Student: The target is the RNA polymerase sigma factor SigZ from Clostridia.

Target sequence: MSASGEIASCLKTMIEHLPEKYKEAIMLTEFYELTQKELSERLGLSLSGAKSKVQRARGLLKEMLLGCCHLEFDRLGNIIEYSHKTKDCKFC

Starting binder: MSKKEKEKKEIKKLKKELIKIIKKLEKMTPEKKEAAALISILLKLFPDSPKVVAFLLNLIKAVYNQ

Computed backbone of the complex, before any changes:
């Protein structure tokens, strides 16, 4: 299993642990390819409300990733190290 | 050209290529479509990191060639 495969698995687990309203926003826009306008229509939000929800979902996801995983990169962008940053990370 | 302007130009070029391949994968097998979505998410989390963008480009090329 490559390091990239493990990062992908971690990301999937992190998405599953998002609060449902944010998980729904990520799933609809990233996996079901809805535009943010289509998301707003599906969820009964304003366009700005849909954009805000997506940004909050991404912020939470980024926090989970940065709080859970340590990544080191070489100059070419190859991962040279990854590991859990905390003892209690259960997403990886 | 300043160092900052060179870096921004490099990131923009890498992102353009990355997005192009993401869109190709989105029309392929379910497995490759999922990989494209996960890579797209990572790009959106770290849009201004040339190291992350370069890593994602290498990753997506490997996925595309599977």

All structures and outcomes here are computed predictions, not measurements.

In the first round, should the binder edit p.Lys51Tyr be avoided?

Tutor: No, it is predicted to boost binding. Lys51, in the binder's third helix, rests against target Phe73. Tyrosine keeps that contact and also reaches target Asp74 and Arg75, so its broad ring probably helps by covering more surface. This variant becomes the incumbent, the design that new edits build on and are compared with.

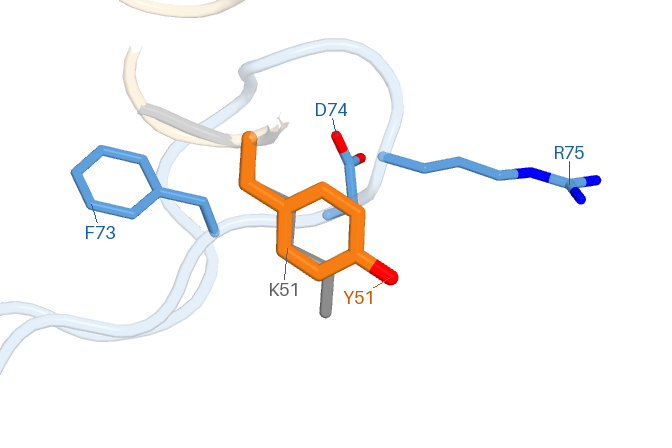
The edit p.Lys51Tyr beside target Phe73, Asp74 and Arg75, with the old side chain gray, the new one orange and target residues blue. Here and below, any dashes link polar atoms that lie close in one sampled model; the text counts only contacts that most of the models share.

Student: If p.Phe55Thr were adopted, would it be worth keeping?

Tutor: No, predicted binding declines. Phe55, in binder helix 3, lies across target Phe73, Gly77 and Ile79, whereas threonine only grazes target Ser4. Other contacts shift both ways: binder Phe46 gains target Leu71 and Ile79, for example, while binder Val52 loses target Phe73. A small polar side chain seems a poor substitute for the ring.

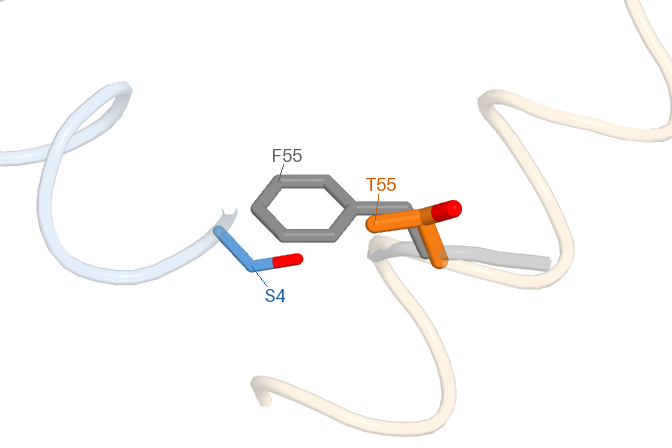
The edit p.Phe55Thr near target Ser4, with the old binder laid onto the new pose.

Student: What is the expected outcome of p.Lys44Arg together with p.Asn58Asp?

Tutor: Probably greatly diminished binding. In the incumbent, Lys44 in helix 2 forms a salt bridge with target Glu30, close to target Arg58, and Asn58 in helix 3 hydrogen-bonds to the backbone of target Leu76. The variant cannot be placed reliably on the target. Arginine is bulkier than lysine, and aspartate lacks asparagine's hydrogen-bond donor, but neither edit can be singled out.

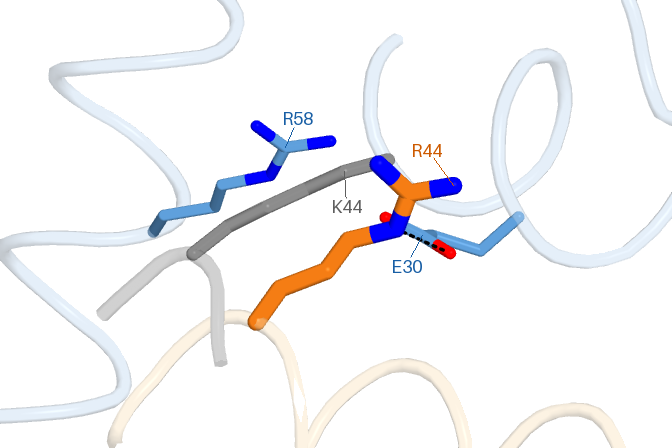
The edit p.Lys44Arg with target Glu30 and Arg58.

Student: Assume p.Lys44Tyr is introduced alone. Is binding predicted to drop?

Tutor: Yes, sharply, and no dependable bound arrangement emerges. Tyrosine has no positive charge to pair with target Glu30. Losing that salt bridge, or fitting a rigid ring beside target Arg58, may be the cause.

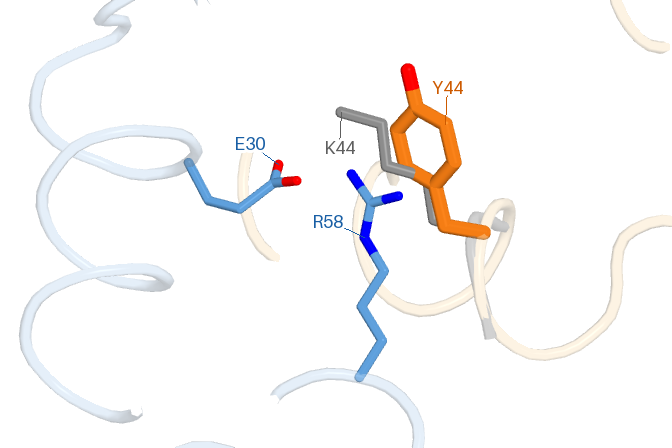
The edit p.Lys44Tyr with target Glu30 and Arg58, the variant laid onto the earlier design's pose.

Student: Is the variant with p.Ile41Leu and p.Leu45Asp an upgrade or a downgrade?

Tutor: A large predicted downgrade. Both positions lie in binder helix 2. Ile41 nestles against target Leu11, Glu30 and Phe31, while Leu45 meets target Arg58, Leu61 and Lys62, with a backbone hydrogen bond to the last. The variant's placement is too uncertain to give new contacts. Burying aspartate's charge against target Leu61 could be costly, though the altered shape at binder position 41 may also matter.

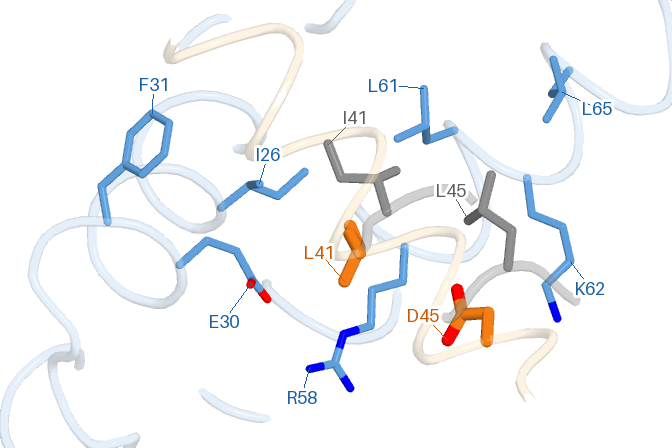
The edits p.Ile41Leu and p.Leu45Asp among target Ile26, Glu30, Phe31, Arg58, Leu61, Lys62 and Leu65.

Student: Does p.Glu26Pro with p.Leu45His improve complementarity at the interface?

Tutor: No, modelled binding worsens greatly, with no trustworthy docking arrangement. Glu26, in binder helix 1, sits near the like charge of target Glu33. Proline removes that repulsion but can distort a helix, and histidine puts a polar ring where leucine meets target Leu61. Either edit, or both, could be responsible.

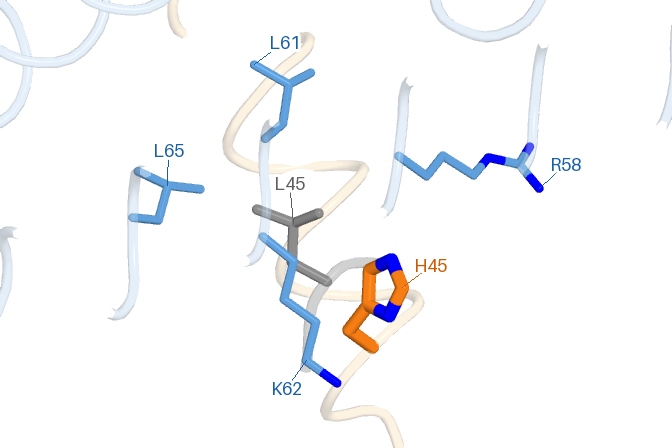
The edit p.Leu45His with target Arg58, Leu61, Lys62 and Leu65.

Student: Should the combination of p.Leu45Ile and p.Tyr51Glu be avoided?

Tutor: No, it boosts predicted binding, and both edits enter the incumbent. Binder Ile45 keeps target Leu61 and Lys62 but gives up the Arg58 contact and the backbone hydrogen bond. Binder Glu51 touches only target Phe73, and binder Leu38 loses target Phe31. These thinner contacts don't explain the gain, and neither edit can take the credit alone.

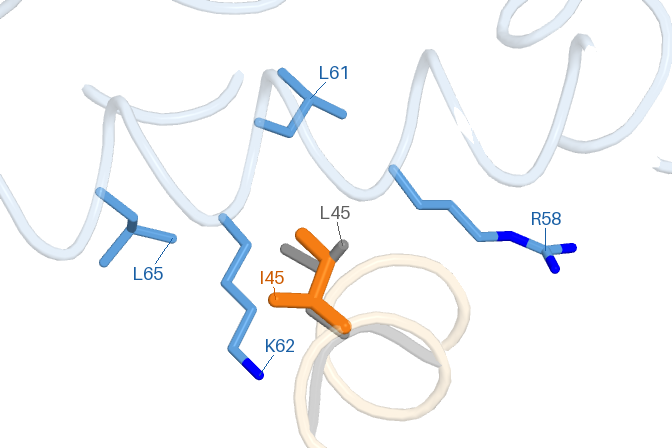
The edit p.Leu45Ile with target Arg58, Leu61, Lys62 and Leu65.

Student: Would p.Phe46Arg be worth keeping for binding purposes?

Tutor: No, computed binding declines steeply. Phe46, in the loop after binder helix 2, leans on target Lys62 and Leu66. With arginine, the binder has no convincing position on the target. Plausibly, a positive charge suits neither the hydrophobic leucine nor the positive lysine.

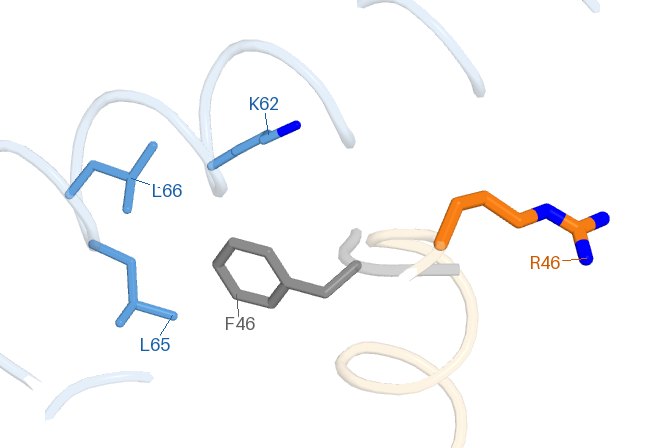
The edit p.Phe46Arg with target Lys62, Leu65 and Leu66, the variant laid onto the earlier design's pose.

Student: What is the expected binding outcome of p.Glu51Asp?

Tutor: Probably diminished binding, so Glu51 stays. Both side chains touch target Phe73, and binder Phe55 even gains contact with target Ser4, so the contacts offer no clear reason. Since the charge is unchanged, aspartate's shorter reach or weaker preference for helices may matter.

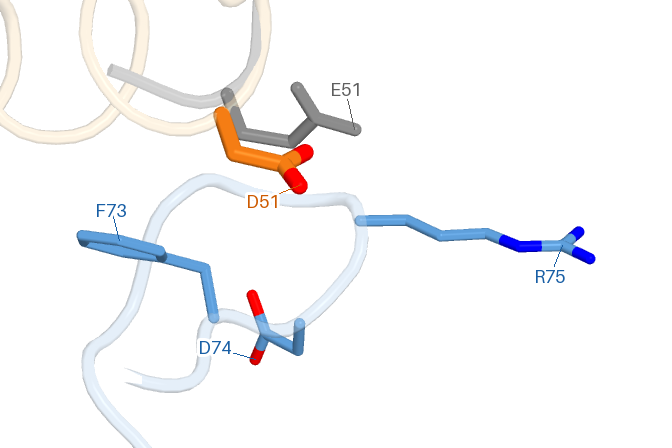
The edit p.Glu51Asp beside target Phe73, Asp74 and Arg75.

Student: Suppose the next round introduces p.Glu26Arg. Is binding predicted to drop?

Tutor: No, it's predicted to rise. Binder Glu26 lies against target Glu33, acid beside acid. Arginine still touches that residue and adds a salt bridge to target Glu30 and a hydrogen bond to its backbone. Binder Ala37 also gains contact with Glu30, while binder Lys44 fits less closely against it but keeps its salt bridge. Turning repulsion into attraction likely explains the gain, and Arg26 joins the incumbent.

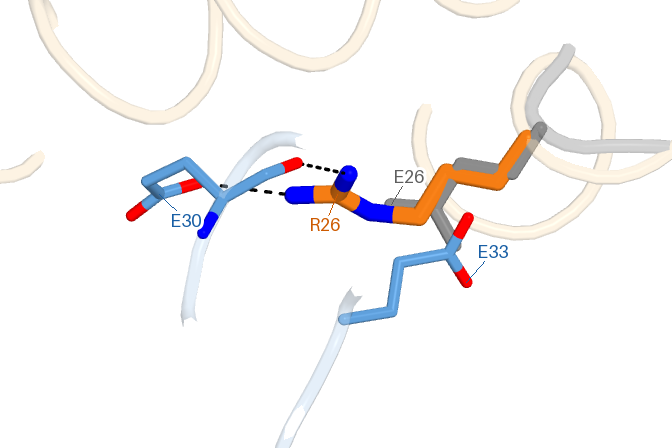
The edit p.Glu26Arg with target Glu30 and Glu33.

Student: Is p.Arg26Ala with p.Ala37Lys an upgrade or a downgrade?

Tutor: A large downgrade in predicted binding. Ala26 has none of arginine's lasting contacts. Lys37, in binder helix 2, still touches target Phe31, hydrogen-bonds to its backbone and forms a salt bridge with target Glu33. However, binder positions 26, 37 and 40 all lose their hold on target Glu30. The new bonds apparently don't compensate, though the two edits' effects can't be separated.

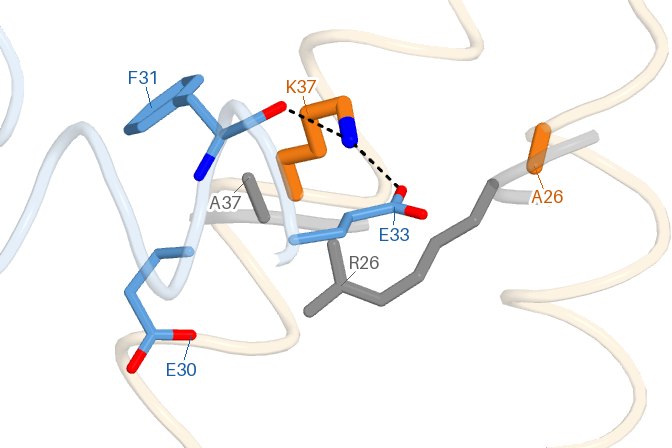
The edits p.Ala37Lys and p.Arg26Ala with target Glu30, Phe31 and Glu33.

Student: Does p.Leu38Glu improve complementarity with the target?

Tutor: No, modelled binding becomes much worse. Leu38, in binder helix 2, fits against target Ala8, Leu11 and Lys12. Glutamate keeps the first two, but the binder sits differently and the new side chain forms no salt bridge with Lys12. This largely nonpolar patch probably disfavors a buried charge.

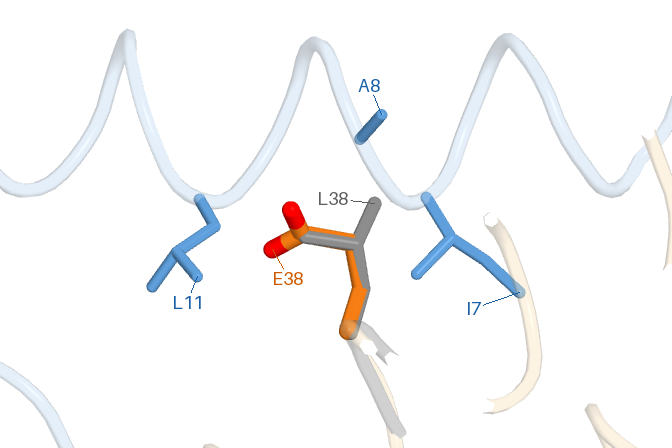
The edit p.Leu38Glu with target Ile7, Ala8 and Leu11, the old binder laid onto the new pose.

Student: Should p.Pro50Leu be avoided?

Tutor: Not necessarily; it's predicted to be neutral. Neither side chain at this position in binder helix 3 makes lasting contact with the target, which fits the result. The incumbent keeps its proline.

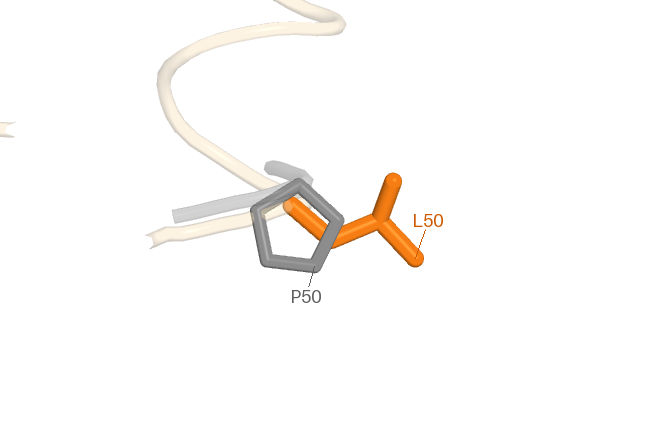
The edit p.Pro50Leu, with no target residue close enough to draw.

Student: If p.Ala54Asn were adopted, would it be worth keeping?

Tutor: Not especially; predicted binding barely changes. Ala54, in binder helix 3, just brushes target Leu76 and Gly77. Asparagine rests on Leu76 and hydrogen-bonds to the backbone of target Arg75. That bond may only repay the cost of shedding water from the amide, and the edit is not carried forward.

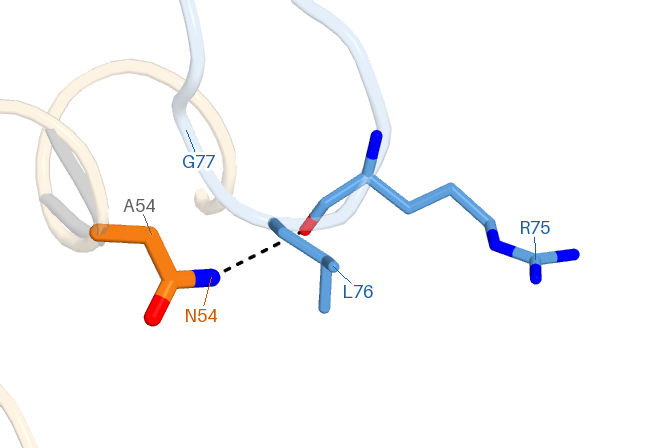
The edit p.Ala54Asn beside target Arg75, Leu76 and Gly77.

Student: What outcome is expected from p.Phe55Tyr?

Tutor: Probably unchanged binding. Tyrosine preserves the ring's contacts with target Phe73, Gly77 and Ile79 and adds a hydrogen bond to target Ser4. Alongside the threonine round, this suggests that the ring matters and the hydroxyl adds little. The incumbent retains Phe55.

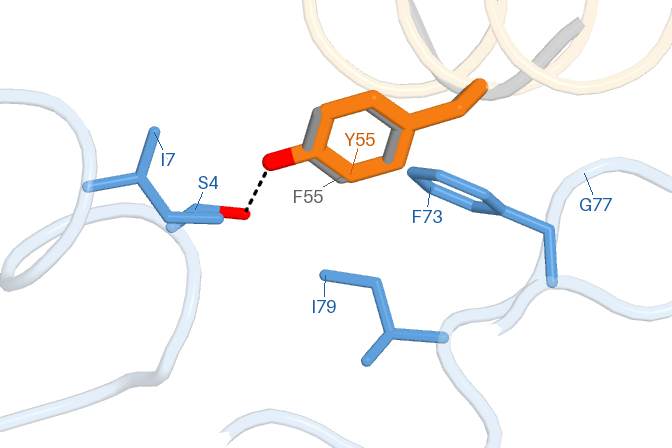
The edit p.Phe55Tyr among target Ser4, Ile7, Phe73, Gly77 and Ile79.

Student: Assume p.Lys44Tyr is introduced again, now on the present incumbent. Is binding predicted to drop?

Tutor: Yes, though less severely than in its earlier round. Tyrosine touches target Arg58 and removes the like-charge pairing there, but forfeits the salt bridge to target Glu30. Among other shifts, binder Phe46 trades target Lys62 and Leu66 for Leu65. The salt bridge seems worth more than relief from the repulsion, and Lys44 stays.

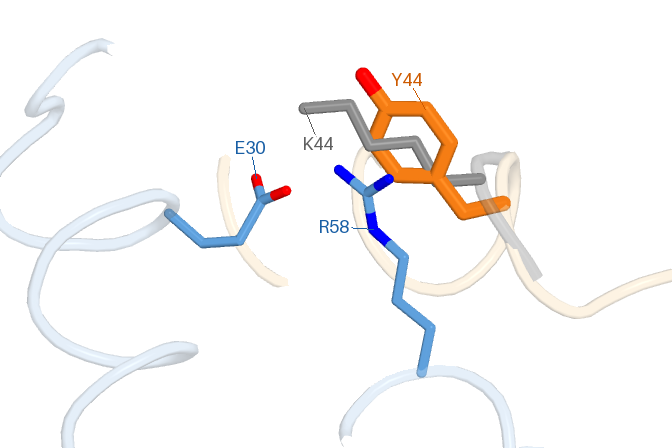
The edit p.Lys44Tyr with target Glu30 and Arg58.

Student: Is the p.Val52Ile variant an upgrade or a downgrade?

Tutor: Neither; it's a predicted sideways move. Both side chains reach from binder helix 3 to target Phe73, and the extra carbon finds no new partner. The incumbent is unchanged.

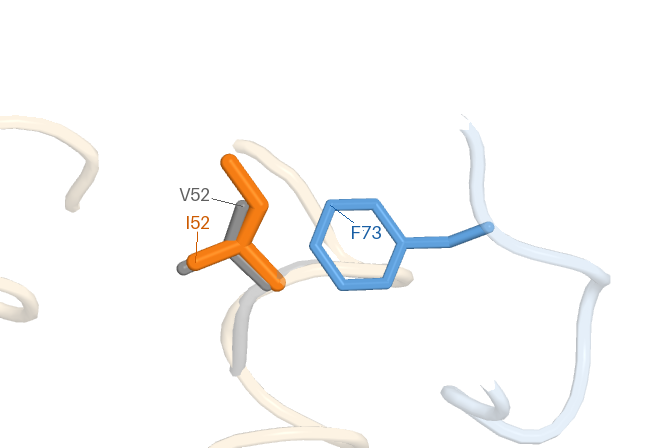
The edit p.Val52Ile beside target Phe73.

Student: Does p.Val63Ile improve complementarity at the interface?

Tutor: No, computed binding is about the same. Late in binder helix 3, neither residue engages the target consistently, and the valine stays.

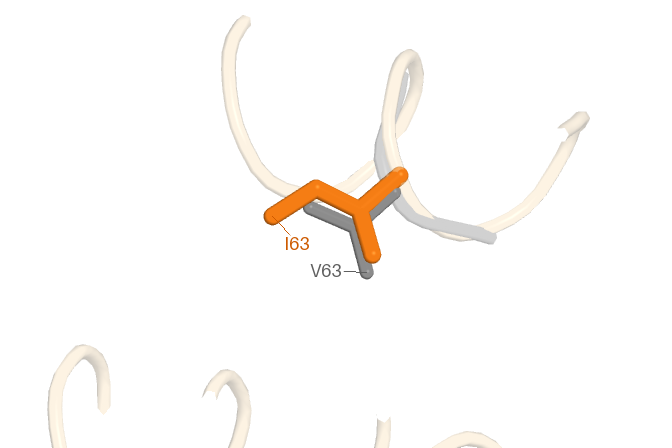
The edit p.Val63Ile, with no target residue near enough to show.

Student: Which design is best overall?

Tutor: The incumbent, which differs from the start by p.Glu26Arg, p.Leu45Ile and p.Lys51Glu. It is predicted to bind far better than the starting binder, with a confidently modelled interface.

Final sequence: MSKKEKEKKEIKKLKKELIKIIKKLRKMTPEKKEAAALISILLKIFPDSPEVVAFLLNLIKAVYNQ

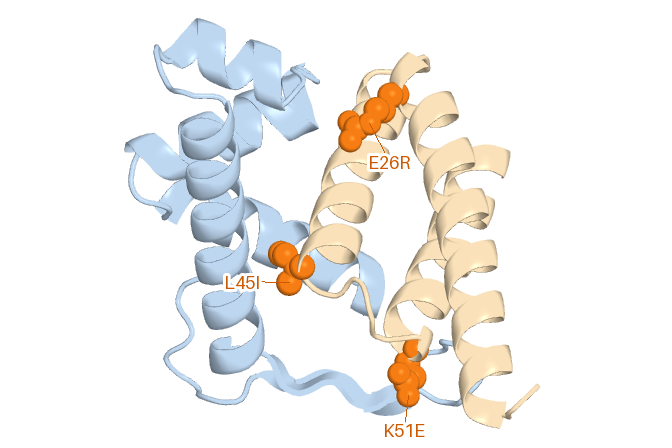
The whole final complex, with the target pale blue, the binder pale orange and the side chains that differ from the start as orange spheres.

Student: What does this target want from a binder?

Tutor: The predictions favor a hydrophobic center. Binder Leu38 and Ile41 cover the area around target Leu11, binder Ile45 and Phe46 meet target Leu61, Lys62 and Leu66, and phenylalanine or tyrosine at binder position 55 covers target Phe73 and Ile79. Beside that center, they favor positive side chains, binder Arg26 and Lys44, paired with target Glu30. The best design also keeps a small Ala37 and hydrogen bonds from Ser40 and Asn58, though none of these is tested alone. At binder position 51, tyrosine beats lysine and glutamate beats aspartate, but tyrosine and glutamate are never compared in isolation.

They disfavor glutamate at binder position 38, arginine at 46, tyrosine at 44 and threonine at 55. Polar residues at 45 also look risky, although that evidence comes from paired edits. Extra hydrogen bonds from positions 54 and 55, like the edits away from the interface, bring no clear predicted gain.